Engineer: The target is an ester cyclase from unclassified Acidobacteriota, possibly a single domain of it, and the binder is a 72-residue minibinder.

Target: MTRAELQAVTDRLIEATNRHDPKALTALYAADATVDSPMFATLHGRAAIEDSFRNFFKIFPDVVITIEDVLIDPPGMAVTTRNTATQQGELFGLPPTQRHVEFVVTRIVTCADGLIASERRIYDFTGLLVQLGVLRARPAKPA

Starting binder: GKKLKYKVFKILKKLLKFIFKKFSKSGLSKSEKKKKFKKQLKFFFNIAKHLLRFGEFNPDYEIELVDPLDDN

Computed backbone of the complex, before any changes:
């Protein structure tokens, strides 16, 4: 794939995410694609990937992502986005908190035949859980 | 260390207890309950895994579970 083709995949991913369109997003992935993320662990295949997008948009129906950086080295790329959202849905059974969150995600993506073959999402998951009010972090008492 | 692992295990147990109570009261079908439970379990083990890493690299902080029924 060319640099221009990878940039087009990135543009379609951002646009489909901001439309909250699980089918449009899933169409960017190969039939046997893998996705690794802190929230969803390892996902294999379009059915699991589409289900994860549907769940994500149920949890965060107002999510907006904004590109901060794109680094392209065909057949791969690193895409960094800033995510803003409100937890309006259940988080895997945990009640909605209506808390606002902001977190930065880097996606390491490898493409084959014009489609995403693998994607690894990297972000501060513990920090996200603290923002969501699931966890609390506080200084340890001095000795 | 062992202190950190024990604290993370206690958090995981609380999360599982909460989800088990909620799951047993739902009106979902048997198949739907199994699928939902597997996803919840995966998510909670991911929380535990990341808490172990966080505590290892941030020994000056304590992490605790906020009660999911507390609506402050």
């Amino acid at each position: 794939m060319t640099r221009a083709e990878l940039q087009a995949v990135t543009d379609r991913l951002i646009e489909a995410t901001n439309r909250h369109d699980p089918k449009a997003l899933t169409a960017l992935y190969a039939a046997d694609a893998t996705v690794d993320s802190p929230m969803f662990a390892t996902l294999h295949g379009r059915a699991a990937i589409e289900d994860s997008f549907r769940n994500f948009f149920k949890i965060f129906p107002d999510v907006v992502i904004t590109i901060e950086d794109v680094l392209i080295d065909p057949p791969g790329m690193a895409v960094t986005t800033r995510n803003t959202a409100t937890q309006q849905g259940e988080l895997f059974g945990l009640p909605p908190t209506q808390r606002h969150v902001e977190f930065v995600v880097t996606r390491i993506v490898t493409c084959a035949d014009g489609l995403i073959a693998s994607e690894r999402r990297i972000y501060d998951f513990t920090g996200l859980l603290v923002q969501l009010g699931v966890l609390r972090a506080r200084p340890a008492k001095p000795a | 260390g062992k202190k950190l692992k024990y604290k993370v295990f206690k958090i995981l147990k609380k999360l599982l207890k909460f989800i088990f109570k909620k799951f047993s009261k739902s009106g979902l079908s048997k198949s739907e309950k199994k699928k939902k439970f597997k996803k919840q379990l995966k998510f909670f083990f991911n929380i535990a895994k990341h808490l172990l890493r966080f505590g290892e690299f941030n020994p000056d902080y304590e992490i605790e579970l906020v009660d999911p029924l507390d609506d402050n």

What does the site look like?

Analyst: It combines hydrophobic helix and loop residues, including the target's Phe92, Leu94 and Phe125, with an exposed strand running from Leu135 to Pro139. Two binder helices cover the hydrophobic surface, and a binder strand pairs with the target's. All structures and outcomes here are computed predictions, with no binding measurements behind them.

Engineer: Each mutant is compared with the parent sequence, the best binder so far. Tell me whether I47L/E62M binds the target better or worse.

Analyst: Worse, by prediction. Ile47 in the binder's second helix rests against the target's Phe125 and Leu129, whereas leucine only grazes Leu129. Met62 keeps the backbone hydrogen bond to the target's Arg138 but loses contact with Ala140. Either mutation could be responsible.

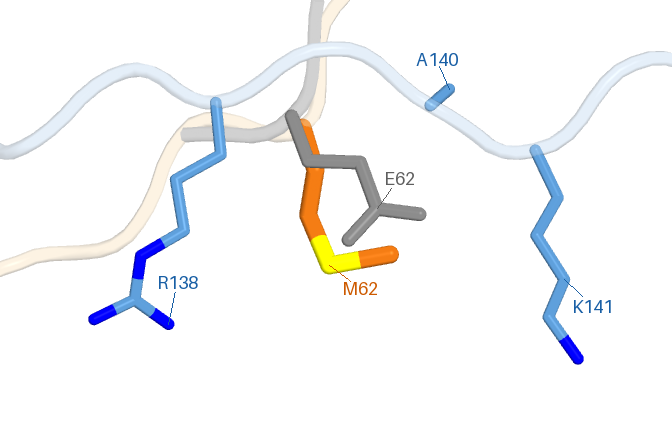
E62M beside the target's Arg138, Ala140 and Lys141, with the old side chain gray, the new one orange and target residues blue. Throughout, dashed lines are the polar contacts of just the one model drawn; the text goes by what most predictions agree on, which may be fewer bonds.

Engineer: Is H50N/V66E deleterious?

Analyst: No, it is predicted to be advantageous and becomes the parent sequence. Asn50 gives up histidine's contact with the target's Pro38, stays against Phe125 and hydrogen-bonds to Thr126. In the binder's loop, Glu66 keeps valine's contacts and adds a salt bridge to the target's Arg136. Both new polar interactions plausibly help.

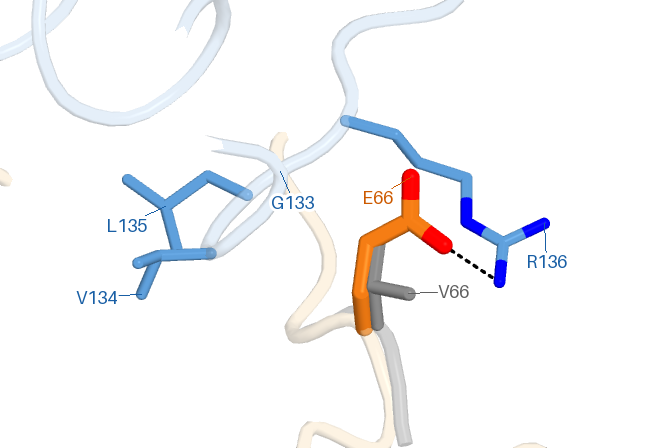
V66E with the target's Gly133, Val134, Leu135 and Arg136.

Engineer: Is N46V/E64Q/E66N an upgrade or a downgrade?

Analyst: A predicted downgrade. Val46 trades a hydrogen bond to the target's Pro38 backbone for contact with Phe125. Neutralizing the binder's Glu64 and Glu66 removes salt bridges to the target's Arg138 and Arg136. The backbone pairing survives, so the lost charges may matter.

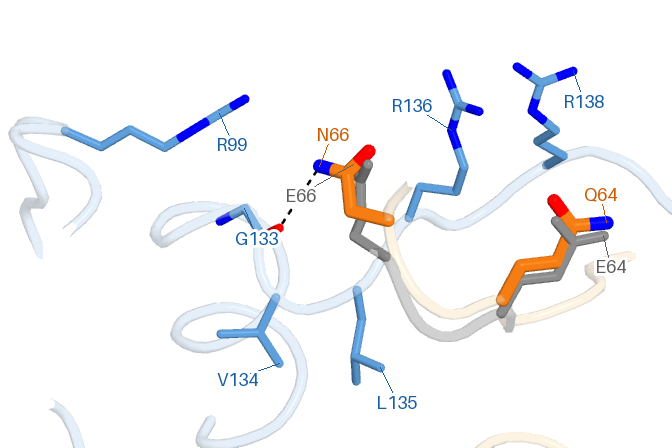
E66N and E64Q near the target's Arg136 and Arg138.

Engineer: Is K22F/E62D/E64G tolerated without loss of affinity?

Analyst: No, the predicted loss is large, and the binder has no reliable placement. Phenylalanine cannot reproduce the salt bridge from Lys22, in the binder's first helix, to the target's Glu90. Aspartate and glycine also favor strands less than glutamate does, which could loosen the pairing.

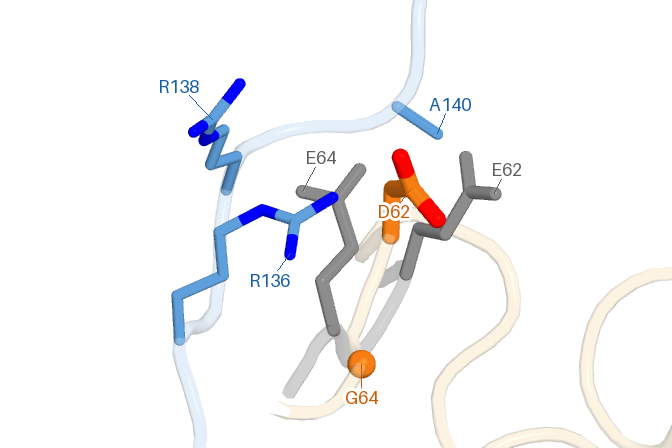
E62D and E64G beside the target's Arg136, Arg138 and Ala140.

Engineer: Q40V/E64K/E66W: good idea or bad idea?

Analyst: Bad idea in the model: binding drops sharply and no convincing complex forms. Valine lacks the amide with which the binder's Gln40 bonds to the target's Phe92 backbone. Both glutamates facing the target's arginines also disappear, and Lys64 may be repelled there.

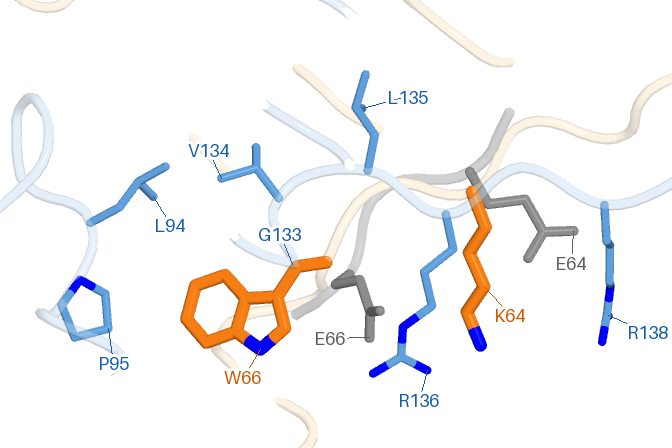
E66W and E64K near the target's Arg136 and Arg138.

Engineer: Does F18W/I63E/L65F bind more tightly than the parent sequence?

Analyst: No, predicted binding is far weaker, with no dependable pose. The parent's Phe18 lies against the target's Leu94 and Pro95, its Ile63 against Leu135 and Ala137, and its Leu65 brushes Val134 and Leu135. Placing a charge and larger rings on these nonpolar surfaces may spoil the fit.

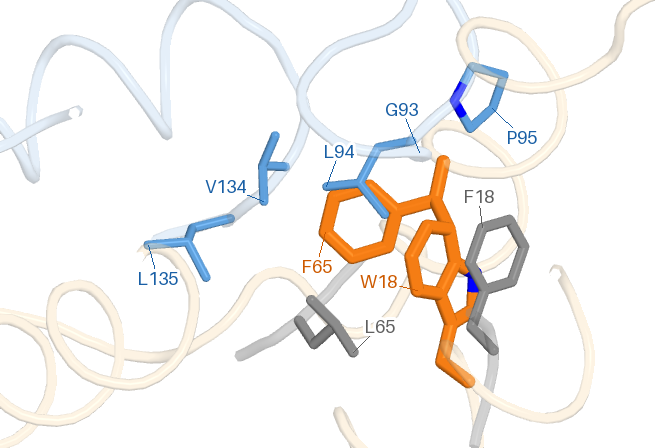
F18W and L65F, laid onto the earlier design's pose, near the target's Leu94, Pro95, Val134 and Leu135.

Engineer: Tell me whether the K22Y/D60Y mutant binds better or worse than the parent sequence.

Analyst: It is predicted to bind worse. Tyr22 hydrogen-bonds to the target's Glu90, but lysine's salt bridge and its bond to the Gly93 backbone are gone. Tyr60 retains the backbone bond to the target's Ala140, making position 22 the likelier cause.

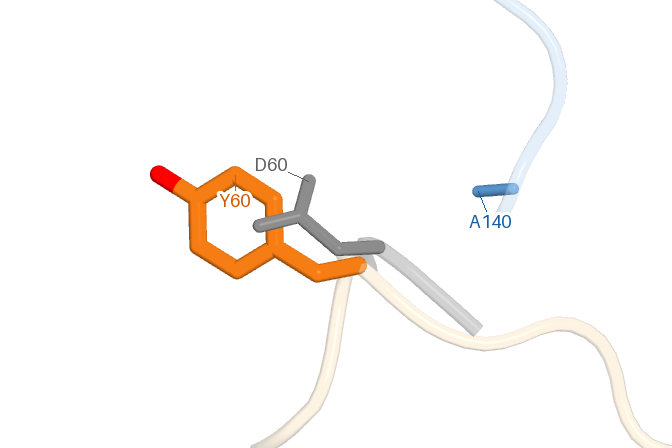
D60Y beside the target's Ala140.

Engineer: Is F43H deleterious?

Analyst: Yes, severely so in the prediction, which no longer settles on a pose. The binder's Phe43, in the second helix, nestles among the target's Met39, Leu91, Phe92 and Phe125. A smaller, polar ring probably suits that greasy pocket poorly.

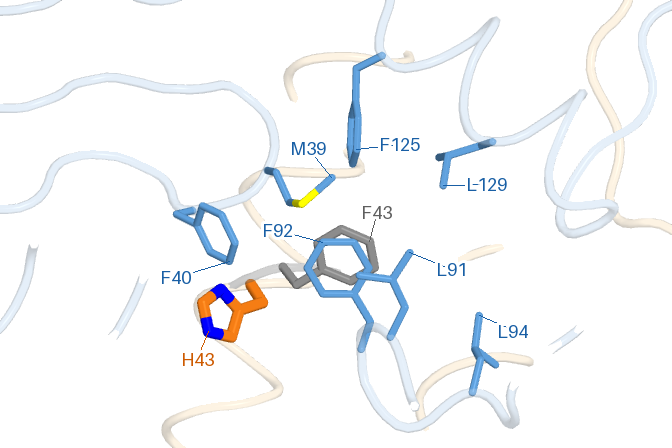
F43H among the target's Met39, Leu91, Phe92 and Phe125.

Engineer: Upgrade or downgrade for Q40N?

Analyst: A predicted upgrade, and the new parent sequence. Like glutamine, Asn40 touches the target's Phe92 and hydrogen-bonds to its backbone. The contacts don't explain the gain, though a shorter side chain may cost less to hold still.

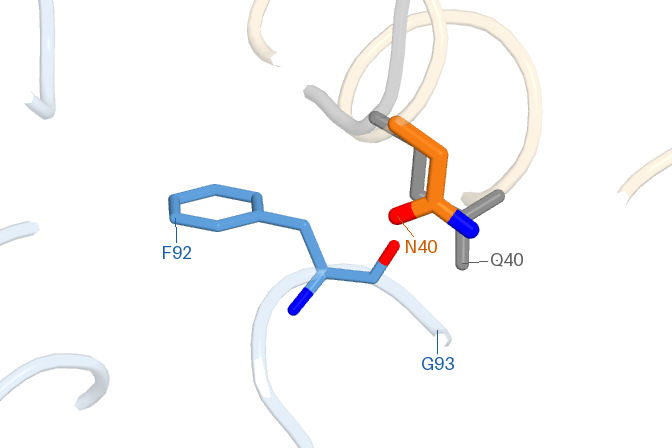
Q40N beside the target's Phe92 and Gly93.

Engineer: Is L51V tolerated?

Analyst: No, predicted affinity falls steeply. Both side chains reach the target's Leu135 from the binder's second helix, so the contacts give no clear reason. Valine is shorter and less suited to helices, which might contribute.

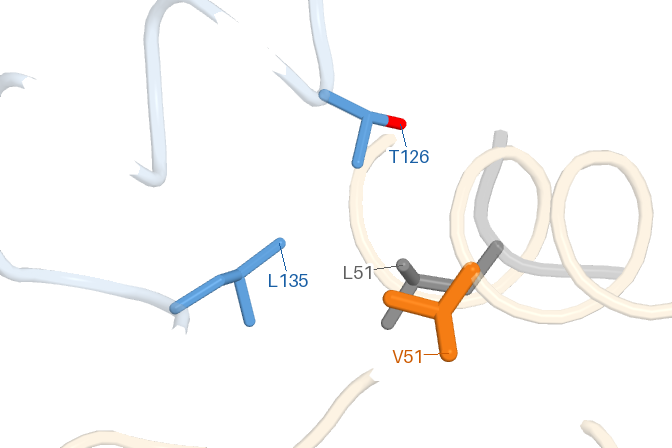
L51V near the target's Thr126 and Leu135.

Engineer: Is F18Y/D60K/E66D a good idea?

Analyst: No, modelled binding drops a long way, and the binder shifts. Tyr18 leaves the target's Leu94 and Pro95 and hydrogen-bonds to the Val134 backbone. The shorter Asp66 loses both that backbone partner and the Arg136 salt bridge, while Lys60 still bonds to the target's Ala140. The binder's Lys22 also parts from the target's Glu90.

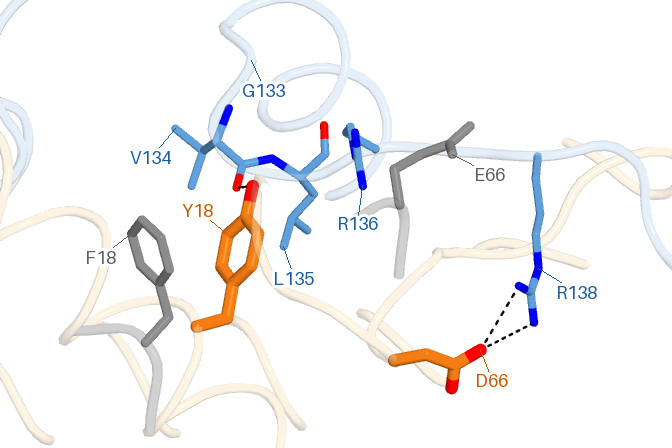
F18Y and E66D near the target's Val134, Leu135 and Arg136, with the old binder laid onto the new pose.

Engineer: Does F43L/E64Y bind more tightly?

Analyst: No, it is expected to bind far more weakly, and its position is uncertain. Leu43 is hydrophobic but may underfill the pocket, while Tyr64 cannot keep the salt bridge to the target's Arg136. Their effects can't be separated.

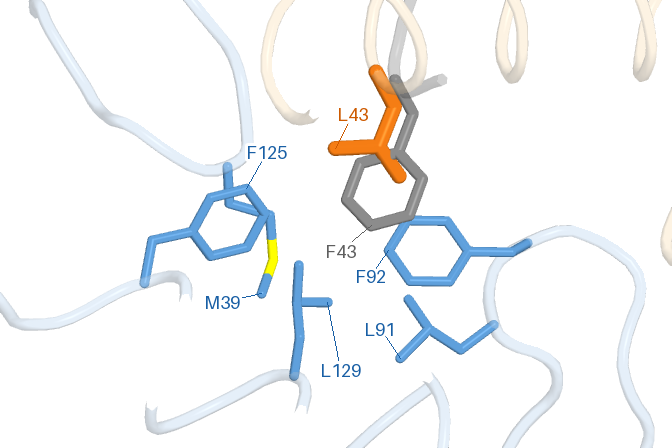
F43L among the target's Met39, Leu91, Phe92 and Phe125.

Engineer: Better or worse with I19M/F44T/L51V?

Analyst: Worse, as computed. Met19 and Thr44 lose their predecessors' contacts with the target's Gly93 and Leu94, respectively, while Val51 still meets Leu135. The drop is smaller than with L51V alone, so the effects don't simply add.

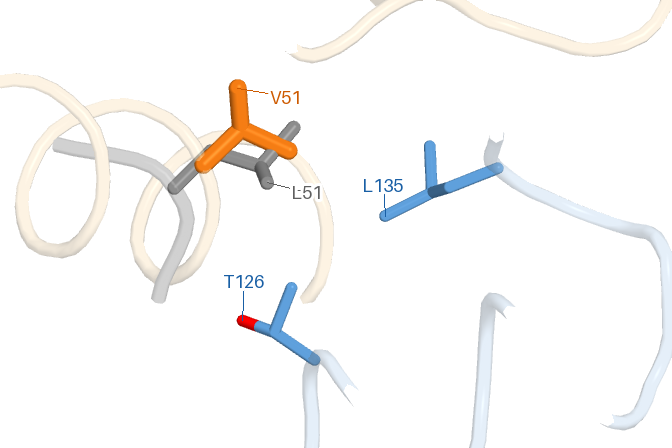
L51V with the target's Thr126 and Leu135.

Engineer: Is F43V/D60E deleterious?

Analyst: Yes, strongly, in the model. Of the target's pocket residues, Val43 reaches only Phe92, and the binder's neighboring Asn40 and Phe44 lose their contacts too. Glu60 keeps the backbone bond to the target's Ala140, so an underfilled pocket seems the likelier cause.

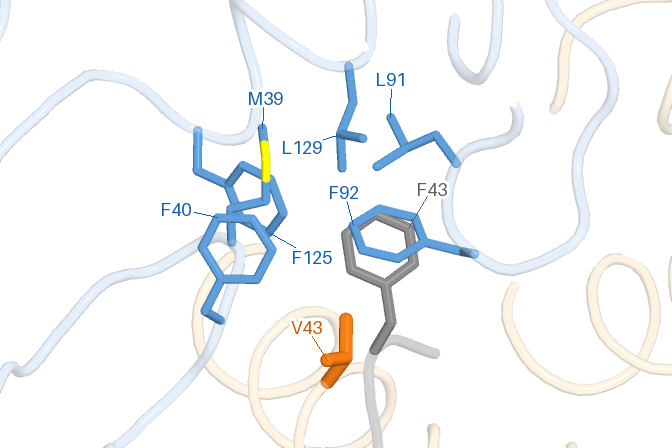
F43V among the target's Met39, Leu91, Phe92 and Phe125.

Engineer: Is Y61F/E66K an upgrade or a downgrade?

Analyst: A downgrade, by prediction. Either ring at binder position 61 only skims the target around Pro139. Lys66 keeps the backbone bond to the target's Val134, but loses the Arg136 salt bridge and brings positive charge near Arg99, which is probably unfavorable.

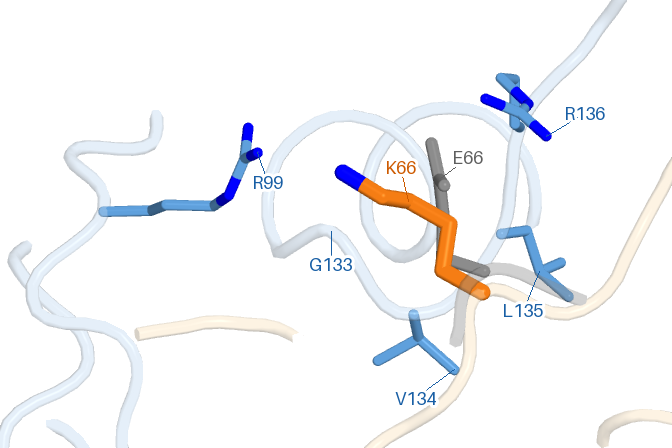
E66K near the target's Arg99 and Arg136.

Engineer: Is K39V/F43Y/F54Y tolerated?

Analyst: No, predicted affinity collapses and no trustworthy pose emerges. Val39 cannot form lysine's salt bridge with the target's Asp51. The tyrosines add hydroxyls where the parent's Phe43 fills the hydrophobic pocket and Phe54 leans on the target's Thr126. Any of these could hurt.

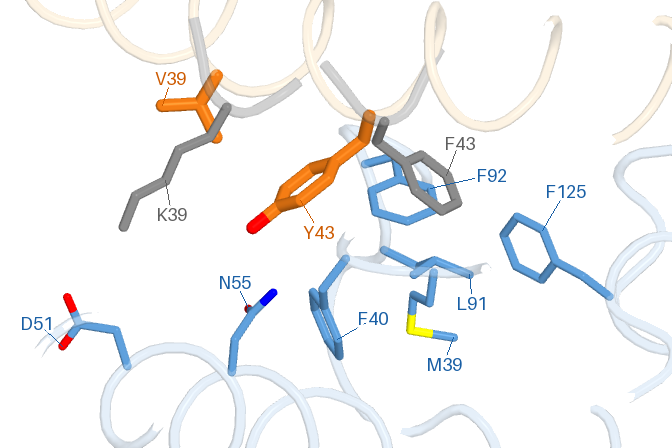
F43Y and K39V near the target's Met39, Asp51, Phe92 and Phe125.

Engineer: F43H/L51V: good idea or bad?

Analyst: Bad; computed binding falls heavily, with no settled placement. The mutations alter the side chains facing the target's pocket and Leu135, and each is already very costly alone.

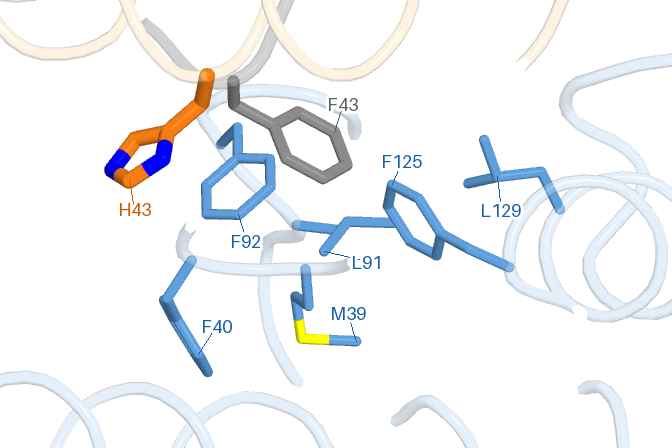
F43H surrounded by the target's Met39, Leu91, Phe92 and Phe125.

Engineer: Does I19L/D60G/Y61I bind more tightly?

Analyst: Yes, it is predicted to, and it becomes the parent sequence. Leu19 loses contact with the target's Gly93, Gly60 preserves the backbone bond to Ala140, and Ile61, like tyrosine, only brushes the target's strand. The contacts don't account for the gain. Perhaps glycine eases the loop while isoleucine favors the binder's strand.

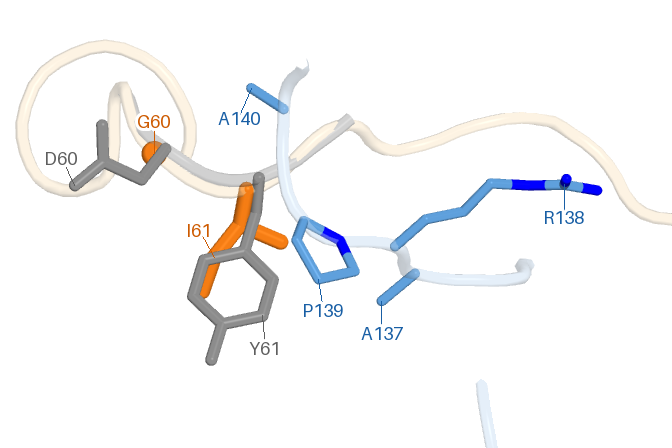
D60G and Y61I beside the target's Ala137, Arg138, Pro139 and Ala140.

Engineer: Tell me whether F43H/G60K binds the target better or worse.

Analyst: Far worse in the prediction, which cannot place the binder with confidence. Histidine again replaces the phenylalanine that sits in the target's pocket, probably reason enough. The effect of Lys60 on the bond to the target's Ala140 can't be judged.

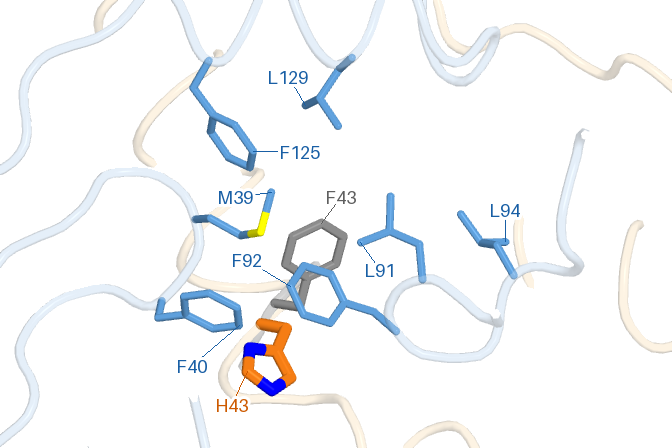
F43H with the target's Met39, Leu91, Phe92 and Phe125.

Engineer: Which design is best overall?

Analyst: The one carrying I19L/Q40N/H50N/D60G/Y61I/V66E. It is predicted to bind far better than the start, with a confidently modelled interface.

Final binder: GKKLKYKVFKILKKLLKFLFKKFSKSGLSKSEKKKKFKKNLKFFFNIAKNLLRFGEFNPGIEIELEDPLDDN

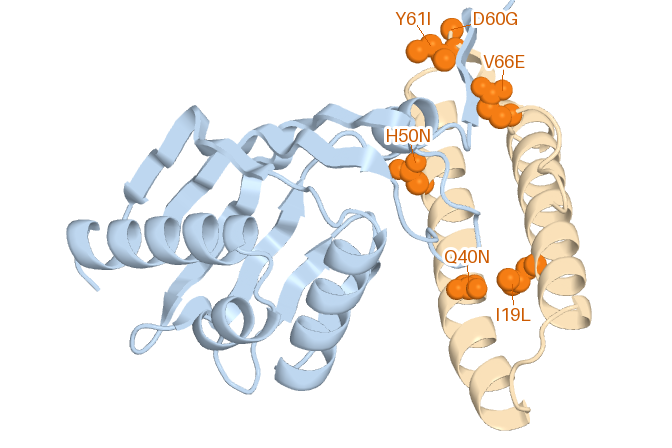
The final complex, with the target pale blue, the binder pale orange and side chains that differ from the start as orange spheres.

Engineer: What does this target want from a binder?

Analyst: The predictions favor phenylalanine at binder position 43, in the pocket of the target's Met39, Leu91, Phe92 and Phe125, and leucine at 51 against Leu135. They favor asparagine at 40, bonded to the target's Phe92 backbone. Single mutations support those choices.

The rest comes from combined mutations and is less certain. The favored binder keeps Phe18, Phe44, Ile47 and Ile63 on hydrophobic surfaces, Asn50 bonded to the target's Thr126, and Lys22 and Lys39 opposite the target's Glu90 and Asp51. Its positions 60, 62, 64 and 66 pair with the target's backbone, with glutamates at 64 and 66 meeting the arginines there.

The models argue against smaller or more polar residues at 43, valine at 51, and removing, shortening or reversing the acidic side chains that face the target's Arg136 and Arg138.